# Editing an antibody Fv against a PTS transporter EIIB subunit

An arginine stood out from a strand at the binding site, its positive charge set beside a patch of leucine, valine and threonine side chains. The site belonged to the PTS transporter subunit EIIB of Oceanivirga salmonicida, and the binder was an antibody Fv. Every structure and outcome described here was computed, and no binding was measured.

Target sequence: MFNYLKKNKKGNDSIDAKFDANVENEKLVDDLIKYLGGIDNLVKIDNCITRLRLEVKDTSIIDDEAIEKITLGITKSSNTDVQIVIGTRIDFIANTMKNKKK

Starting design: VH: QVQLQESGPGLVKPSETLSLTCTVSGGSIRDEFWSWIRQPPGKGLEWIGYILEDGVNIYNPSLKSRVTISVDTAKNQFSLNLNSVTAADTAVYYCARLGFESDDYGYSYYSMDVWGQGTPVTVSS VL: DIVMTQSPLSLPVTPGEPASMSCRSSQSRVHPYYGIFVDWYLQKPGQSPQLLIYLTSNRFSGVSDRFSGSGSGTNFTLKISRVEAEDVGVYYCMQHLLKSITFGPGTKVDIK

Computed backbone of the complex, before any changes:
């Protein structure tokens, strides 16, 4: 889908790297959903500048270790409340997750 | 305008703990990343670690066993503790904010956009 | 761990002329989801570092348009279109990739 944008020469090196980062963000979102126990485990998706703020059905099926390897960290504040510190592009990641939930 | 100021003793004995505080004014310490950096005399910058209040502590692996960074939200301060110091720990110590930056294409990133003045620390008998 | 190198380590300049310096990372990707972007910092004599360029090519607020950054993969460049006396100092590149922050050794810019 986004491969035809790879060779945009305006802002050349920076734009190519940012295009590749968008493709990588889609992969990150897919893997986060998997490690969060799948799309059906997600109830509510929200965020602030630094964190995804999630409500899930069951935190016990979350693969914490896998999430820790690909993010800055995960905190479970209840059996249904989870926060993940992403560190960059949080609004894009949150919106992509919301779109996949629909 | 956010401003940062380091404070602490300028002289520390070998094997003791170096303790520094960074006071944040003109803004809140909450929901931001805060970093410590040092610069040995005549040398380059070395990152020590950063913290997100009530979230993430990330440390330079070469220092991780000796370093603790913490936040005191009531005082709007964050601190550095470096245990078991030697002469190699003599440096100017900086605190900095990893501030939120975005570009014309809507990408965002965290960069050290506000720095303290730096505080010299000597480790000597 | 990512190693950042800079070249040249010392850069004598003439006011009014262009200047260019390079930064190189030992890896182009360390994590499957994150590429490498660099920041550039200037440390003027006796001062703290100050941010010039973030995300490889973006000028920080208040930075002169004489400064420009570019690069991708492992190779990054900072250019000054017309050097001024106030540009003297040490220029550090830095990468911030997830749980790793690494500074280059610096390029010292001095007037000839």
């Amino acid at each position: 889908m986004f491969n035809y944008l790879k060779k945009n020469k305006k802002g050349n090196d920076s734009i190519d790297a940012k295009f590749d980062a968008n493709v990588e963000n889609e992969k990150l979102v897919d893997d986060l959903i998997k490690y969060l126990g799948g799309i059906d485990n997600l109830v509510k998706i929200d965020n602030c500048i630094t964190r995804l703020r999630l409500e899930v059905k069951d935190t016990s099926i979350i693969d914490d270790e896998a999430i820790e390897k690909i993010t800055l960290g995960i905190t479970k504040s209840s059996n249904t409340d989870v926060q993940i510190v992403i560190g960059t592009r949080i609004d894009f990641i949150a919106n992509t997750m919301k779109n996949k939930k629909k | 305008q956010v401003q940062l100021q380091e404070s602490g003793p300028g002289l520390v004995k070998p094997s003791e703990t170096l303790s520094l505080t960074c006071t944040v004014s003109g803004g809140s310490i909450r929901d931001e990343f805060w970093s410590w950096i040092r610069q040995p005399p005549g040398k380059g910058l070395e990152w020590i670690g950063y913290i997100l209040e009530d979230g993430v502590n990330i440390y330079n692996p070469s220092l991780k066993s000796r370093v603790t960074i913490s936040v005191d939200t009531a005082k709007n301060q964050f601190s550095l503790n470096l245990n078991s110091v030697t002469a190699a720990d003599t440096a100017v110590y900086y605190c900095a904010r990893l501030g939120f930056e975005s570009d014309d294409y809507g990408y965002s990133y965290y960069s050290m956009d506000v720095w303290g003045q730096g505080t010299p620390v000597t480790v000597s008998s | 761990d990512i190693v950042m190198t800079q070249s040249p380590l010392s850069l004598p300049v003439t006011p009014g002329e262009p200047a260019s310096m390079s930064c190189r990372s030992s890896q182009s990707r360390v994590h499957p989801y994150y590429g490498i972007f660099v920041d550039w910092y200037l440390q003027k004599p006796g001062q703290s570092p100050q941010l010039l360029i973030y995300l490889t090519s973006n000028r920080f607020s208040g930075v002169s348009d004489r400064f420009s950054g570019s690069g991708s993969g492992t190779n990054f460049t900072l250019k000054i279109s017309r050097v001024e006396a106030e540009d003297v100092g040490v220029y550090y590149c830095m990468q911030h990739l997830l749980k790793s922050i690494t500074f280059g050794p610096g390029t010292k810019v001095d007037i000839k």

Binder residues carry the prefix H: or L: for the heavy or light chain and are numbered sequentially along each, while target residues have no prefix. Each step was made on the running best and compared with it.

## Step 1

With H:Y105F + L:Y34V, the modelled interface deteriorated. H:Y105 in CDR-H3 had only grazed K18, whereas L:Y34 in CDR-L1 had rested on L28 and hydrogen-bonded to the I70 backbone. Valine has neither tyrosine's reach nor its hydroxyl, a plausible cause, although the variant could not be placed reliably on the target.

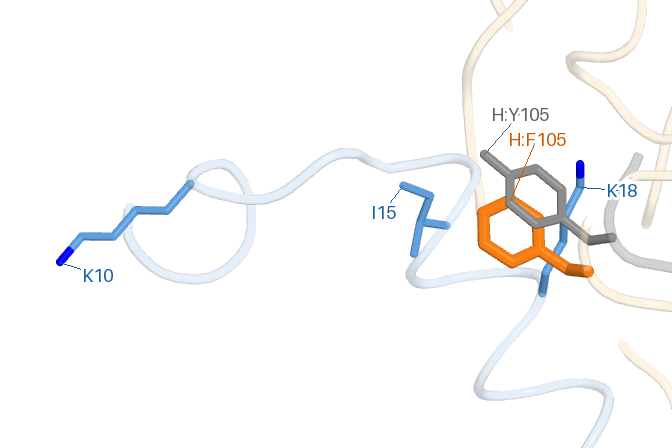
H:Y105F near K10, I15 and K18, with the old side chain gray, the new one orange and target residues blue, as in all close-ups. Each close-up shows one of several predicted models, with close polar atoms joined by dashes; the description keeps to bonds found in a majority of the models.

## Step 2

L:R29L + L:H31D left the modelled interface essentially unchanged. These CDR-L1 edits removed the L:R29 salt bridge to E24, along with the L:H31 hydrogen bond to the K69 backbone and its packing on I70. In the shifted pose, L:P32 met K27 and L:Y34 met T88, perhaps compensating. The starting design remained the running best.

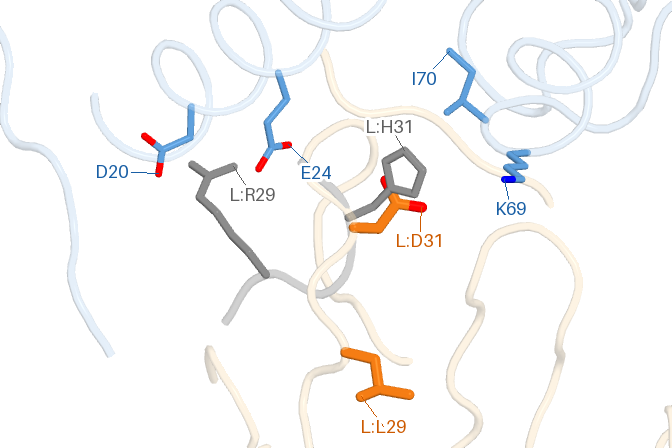
L:H31D + L:R29L near D20, E24, K69 and I70.

## Step 3

The modelled interface deteriorated sharply under L:Y33W + L:K99H. L:Y33 had lain against K27, L28, D31 and I70, hydrogen-bonding to D31. L:K99 in CDR-L3 had bonded to the E68 backbone and packed on L72. No dependable pose emerged, but tryptophan lacks the hydroxyl and histidine lacks lysine's length, so either edit could have been costly.

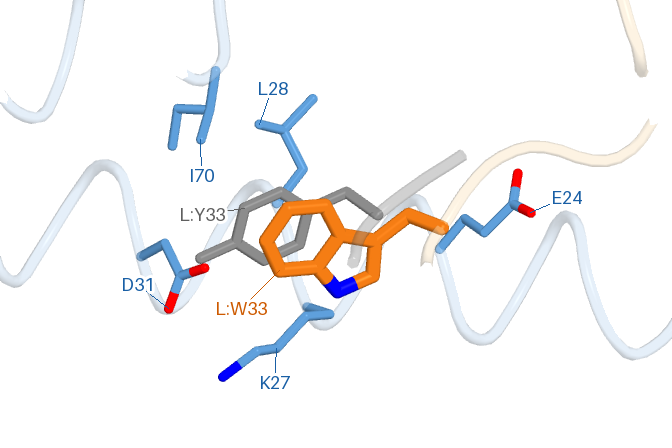
L:Y33W near E24, K27, L28, D31 and I70.

## Step 4

After H:V56S + H:Y107F, the modelled interface deteriorated. H:V56 in CDR-H2 had covered L72 and V85, a nonpolar surface ill suited to serine. H:Y107 had packed on K18, N22 and R89 and made a hydrogen bond to the K18 backbone. The new pose was too uncertain to show which change mattered.

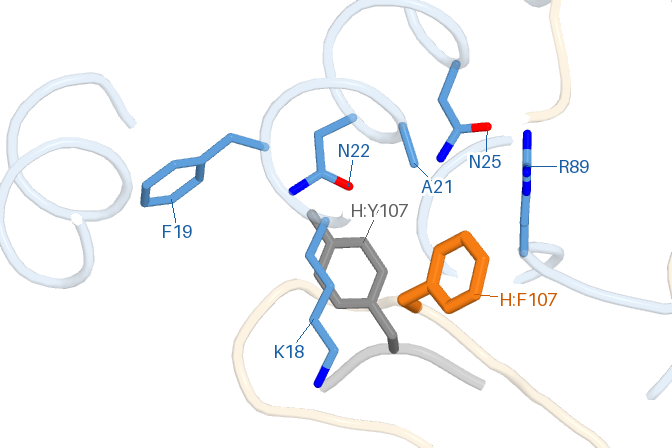
H:Y107F near K18, N22 and R89.

## Step 5

H:E53H + H:D54Y caused the modelled interface to deteriorate. Both CDR-H2 residues had faced R51, H:E53 through a backbone hydrogen bond and H:D54 only marginally. Removing their negative charges beside an arginine may have been unfavorable, though there was no reliable pose to confirm it.

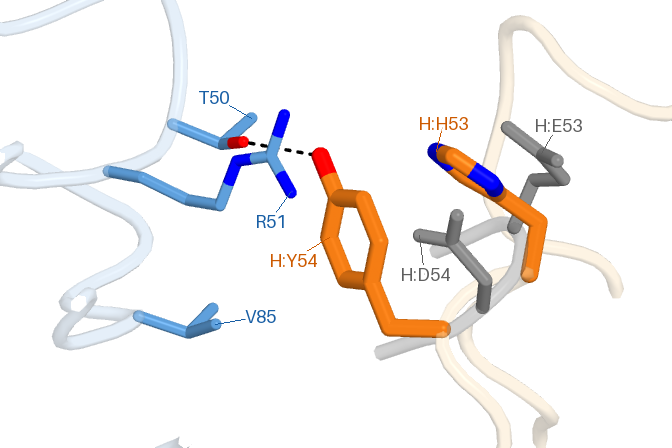
H:D54Y + H:E53H near T50, R51 and V85.

## Step 6

A large deterioration of the modelled interface followed H:S108R + L:Y33D + L:G35S. H:S108 had hydrogen-bonded to the R89 backbone, and L:G35 had skimmed E24. The variant's placement was unresolved, but the edits would plausibly have put arginine beside R89 and traded the L:Y33 ring for an acid facing D31, inviting repulsion at both places.

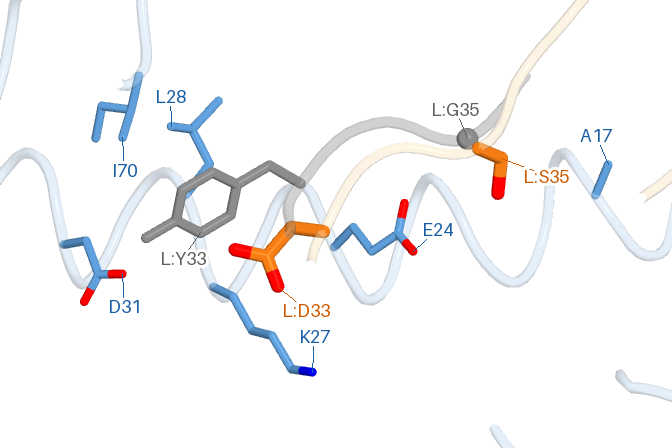
L:Y33D + L:G35S near E24, K27, L28, D31 and I70, with the variant laid onto the earlier design's pose.

## Step 7

With H:G55L + H:Y107E + L:G35K, the modelled interface improved greatly. Where glycines had made only faint contact, H:L55 in CDR-H2 now packed on R51 and T75, and L:K35 lay against E24. H:E107 gave up the tyrosine's contacts and merely brushed R89.

The pose shifted, bringing L:Y34 onto I70 and T88, while H:L52 and H:E53 lost their hold on R51 and L:H31 left I70. Added packing and complementary charges may both have helped, but no edit was isolated. All three entered the running best.

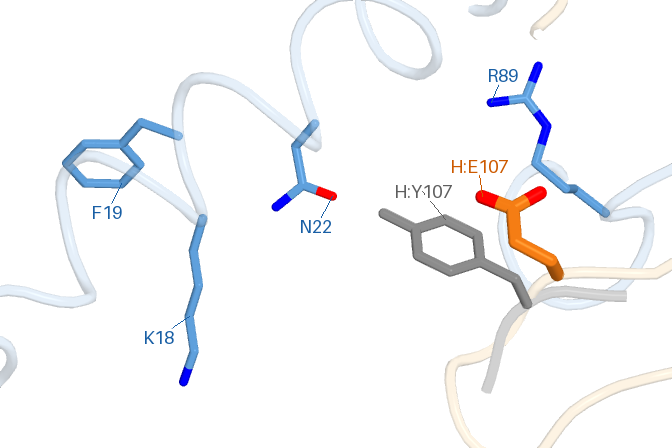
H:Y107E near K18, F19, N22 and R89.

## Step 8

The modelled interface held level under H:R30S + H:F100Y. Position H:30 in CDR-H1 had no stable contact with either side chain, and tyrosine at H:100 in CDR-H3 rested on I49 as phenylalanine had. Changes elsewhere, including a hydrogen bond from H:D31 to T50 and the departure of L:K35 from E24, brought no net gain. Neither edit was kept.

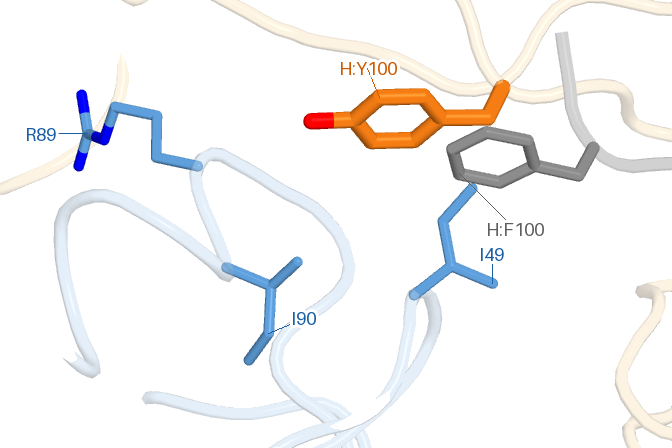
H:F100Y near I49, R89 and I90.

## Step 9

H:D31Q + L:P32A + L:K99R made the modelled interface deteriorate severely. Neutral glutamine in CDR-H1 lost the salt bridge to R51. L:R99 bonded to the L72 backbone, abandoning lysine's salt bridge and backbone bond with E68, while position L:32 stayed peripheral. The pose moved and H:F33 left T50 and V85. The broken charge pairs offered a likely explanation.

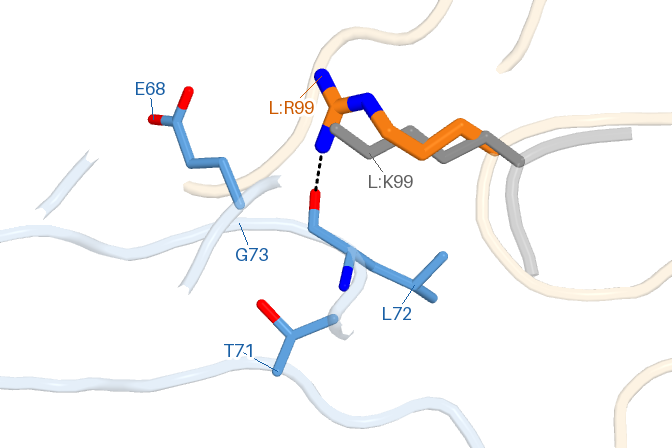
L:K99R near E68, T71, L72 and G73.

## Step 10

The modelled interface improved with H:F100Y + H:Y109G. H:Y100 again packed on I49. In CDR-H3, H:G109 only skirted G87 and T88 where tyrosine had pressed on T88, and H:L55 gained V85. Since H:F100Y had brought no gain in step 8, albeit with another partner, glycine may have helped by letting the loop settle. Both edits were carried forward.

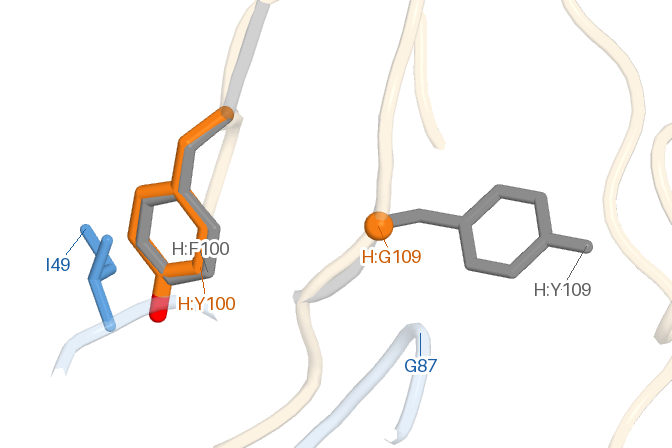
H:Y109G + H:F100Y near I49 and G87, with the old binder laid onto the new pose.

## Step 11

Under H:V56L + H:S108K, the modelled interface deteriorated markedly. H:L56 still covered L72 and V85. H:K108 kept the backbone bond to T88 but packed on R89 instead of bonding to its backbone, and H:L55 and L:L98 lost V85 and I70, respectively. Crowding by the longer side chains, or repulsion from R89, may have been responsible.

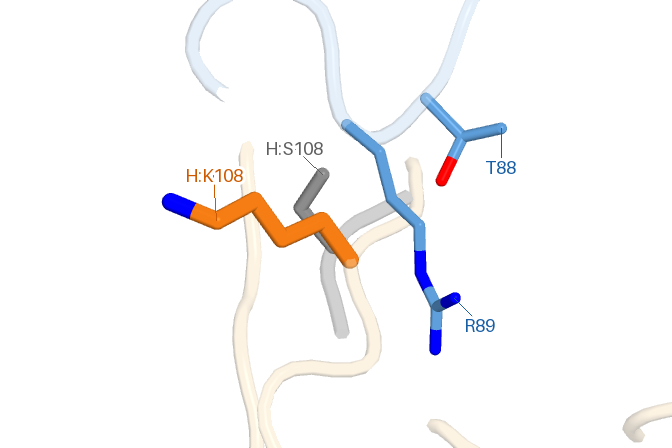
H:S108K beside T88 and R89.

## Step 12

H:Y50R + H:D104P + H:Y105P produced a steep deterioration in the modelled interface. Position H:50 in CDR-H2 remained at the fringe of L72. The prolines, replacing residues without stable contacts, only grazed N12 and F92, and H:L55 left V85 as the pose shifted. These contacts explained little, though consecutive prolines may have distorted CDR-H3.

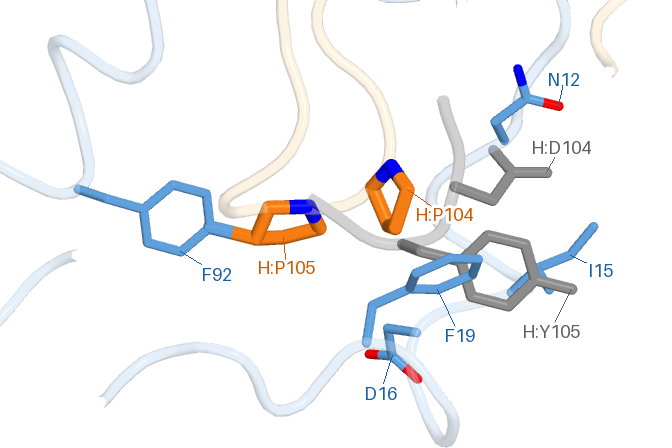
H:Y105P + H:D104P near N12, I15 and F92, with the old binder laid onto the new pose.

## Step 13

After H:E32Q + H:S108A, the modelled interface improved. H:Q32 in CDR-H1 came within marginal reach of I49 and T50. H:A108 retained the backbone bond to T88 and packed on R89 in place of serine's hydrogen bond.

In the shifted pose, H:D31 met C48 and bonded to the I49 and T50 backbones. This closer seating may have outweighed the lost contacts of H:L55 with V85 and L:L98 with I70, and the broken salt bridge between L:K99 and E68. The pair joined the running best, their separate contributions unknown.

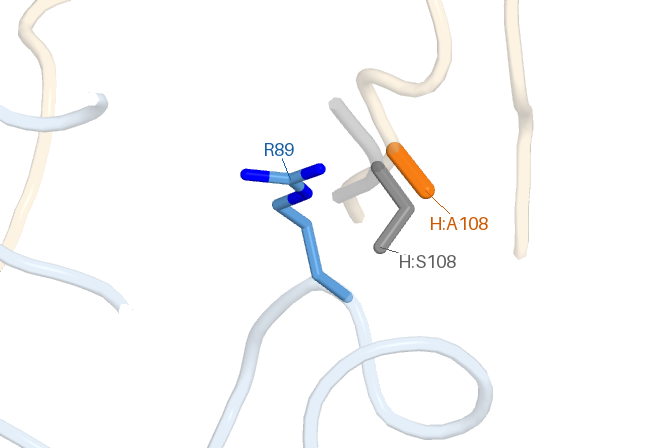
H:S108A beside R89, with the old binder laid onto the new pose.

## Step 14

The modelled interface deteriorated strongly with H:F33W + H:G106N. Tryptophan in CDR-H1 kept L72 and V85 but lost T50, and nearby H:D31 lost its bonds to the I49 and T50 backbones. H:N106 reached N22 and F92 at the expense of glycine's backbone bond to R89. Either larger residue may have disturbed a close fit.

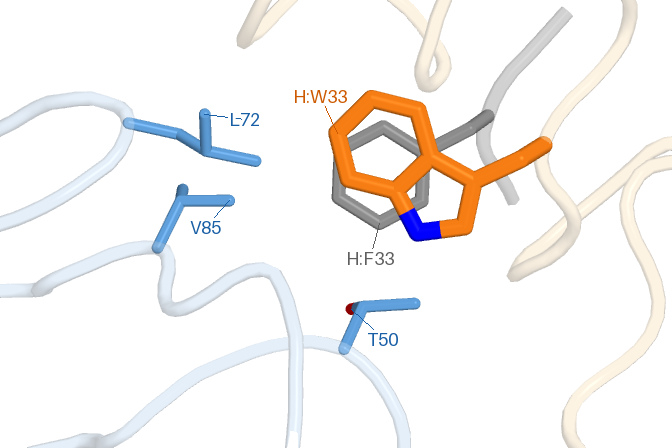
H:F33W near T50, L72 and V85.

## Step 15

With H:E107N + H:A108Y + L:K35S, the modelled interface deteriorated heavily. Asparagine removed the salt bridge that H:E107 had by then formed with R89. H:Y108 preserved alanine's contacts, and L:S35 gained a hydrogen bond to E24. However, H:Y100 lost its packing on R89 and I90 and its bond to the I90 backbone, suggesting that lost charge or added bulk had unseated CDR-H3.

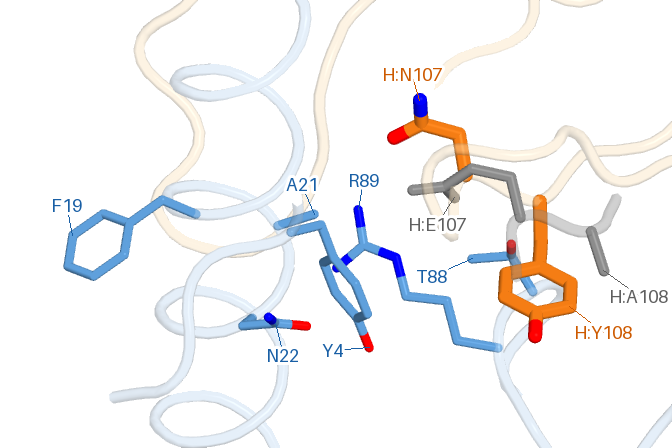
H:A108Y + H:E107N near A21, T88 and R89.

## Step 16

A major deterioration of the modelled interface accompanied H:F33L + H:A108E. Leucine held none of phenylalanine's contacts with T50, L72 and V85. H:E108 added a bond to the R89 backbone, yet the pose moved and H:Y100 again lost R89 and I90. Both the missing ring and the larger residue at H:108 were plausible causes.

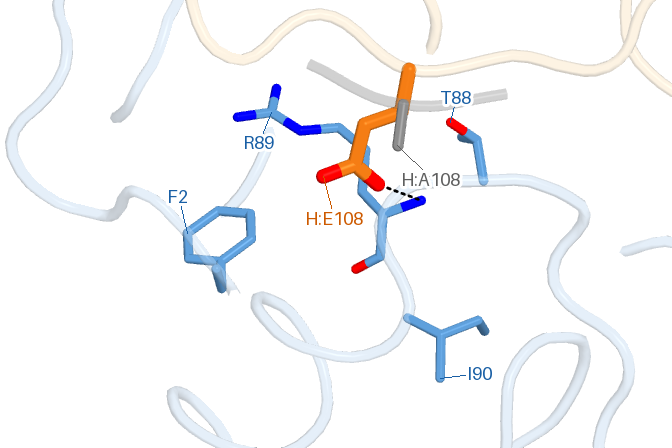
H:A108E near T88, R89 and I90.

## Step 17

H:E53D + H:V56P led the modelled interface to deteriorate substantially. Aspartate preserved the salt bridge that H:E53 now made with R51, but proline withdrew from L72 and V85. H:L55 reached G73 and V85 in the altered pose, while H:D31 lost C48 and its bonds to the I49 and T50 backbones. The shorter acid or the rigid proline may have displaced the heavy chain.

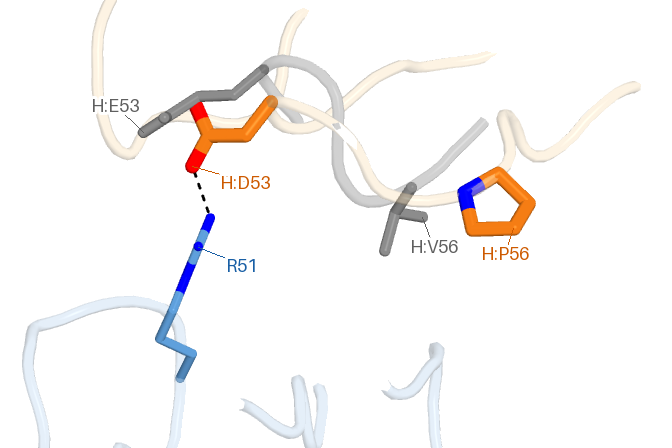
H:V56P + H:E53D near R51, with the old binder laid onto the new pose.

## What the target asked of a binder

The best design came from step 13 and carried H:E32Q + H:G55L + H:F100Y + H:Y107E + H:S108A + H:Y109G + L:G35K. Its modelled interface was confidently placed and greatly improved over the start.

Final design: VH: QVQLQESGPGLVKPSETLSLTCTVSGGSIRDQFWSWIRQPPGKGLEWIGYILEDLVNIYNPSLKSRVTISVDTAKNQFSLNLNSVTAADTAVYYCARLGYESDDYGEAGYSMDVWGQGTPVTVSS VL: DIVMTQSPLSLPVTPGEPASMSCRSSQSRVHPYYKIFVDWYLQKPGQSPQLLIYLTSNRFSGVSDRFSGSGSGTNFTLKISRVEAEDVGVYYCMQHLLKSITFGPGTKVDIK

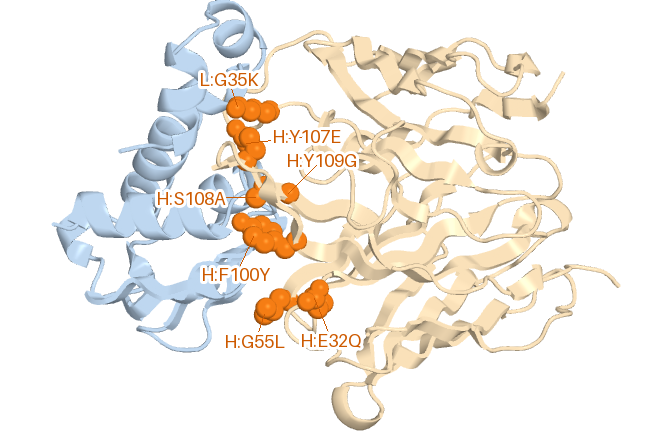
The whole final complex, with the target pale blue, the binder pale orange and side chains that differ from the start as orange spheres.

Because edits always came in groups, preferences at single positions remained inferences. The predictions favored acids facing the target's arginines, with H:D31 and H:E53 at R51 and H:E107 at R89. They favored well-fitted nonpolar side chains over T50, L72, T75 and V85, supplied by H:F33, H:L52, H:L55 and H:V56. In CDR-H3, small residues at H:106, H:108 and H:109 suited the loop around T88 and R89, while H:Y100 and H:Y110 bonded to the I90 and I49 backbones. On the light chain, the predictions favored tyrosines at L:33 and L:34 against L28 and I70, and lysine at L:99 beside E68.

The changes to avoid, by the same predictions, were removing those acids or tyrosines, resizing H:F33, replacing H:V56 or L:K99, introducing proline in CDR-H2 or CDR-H3, and placing anything long or bulky at H:108, whatever its charge.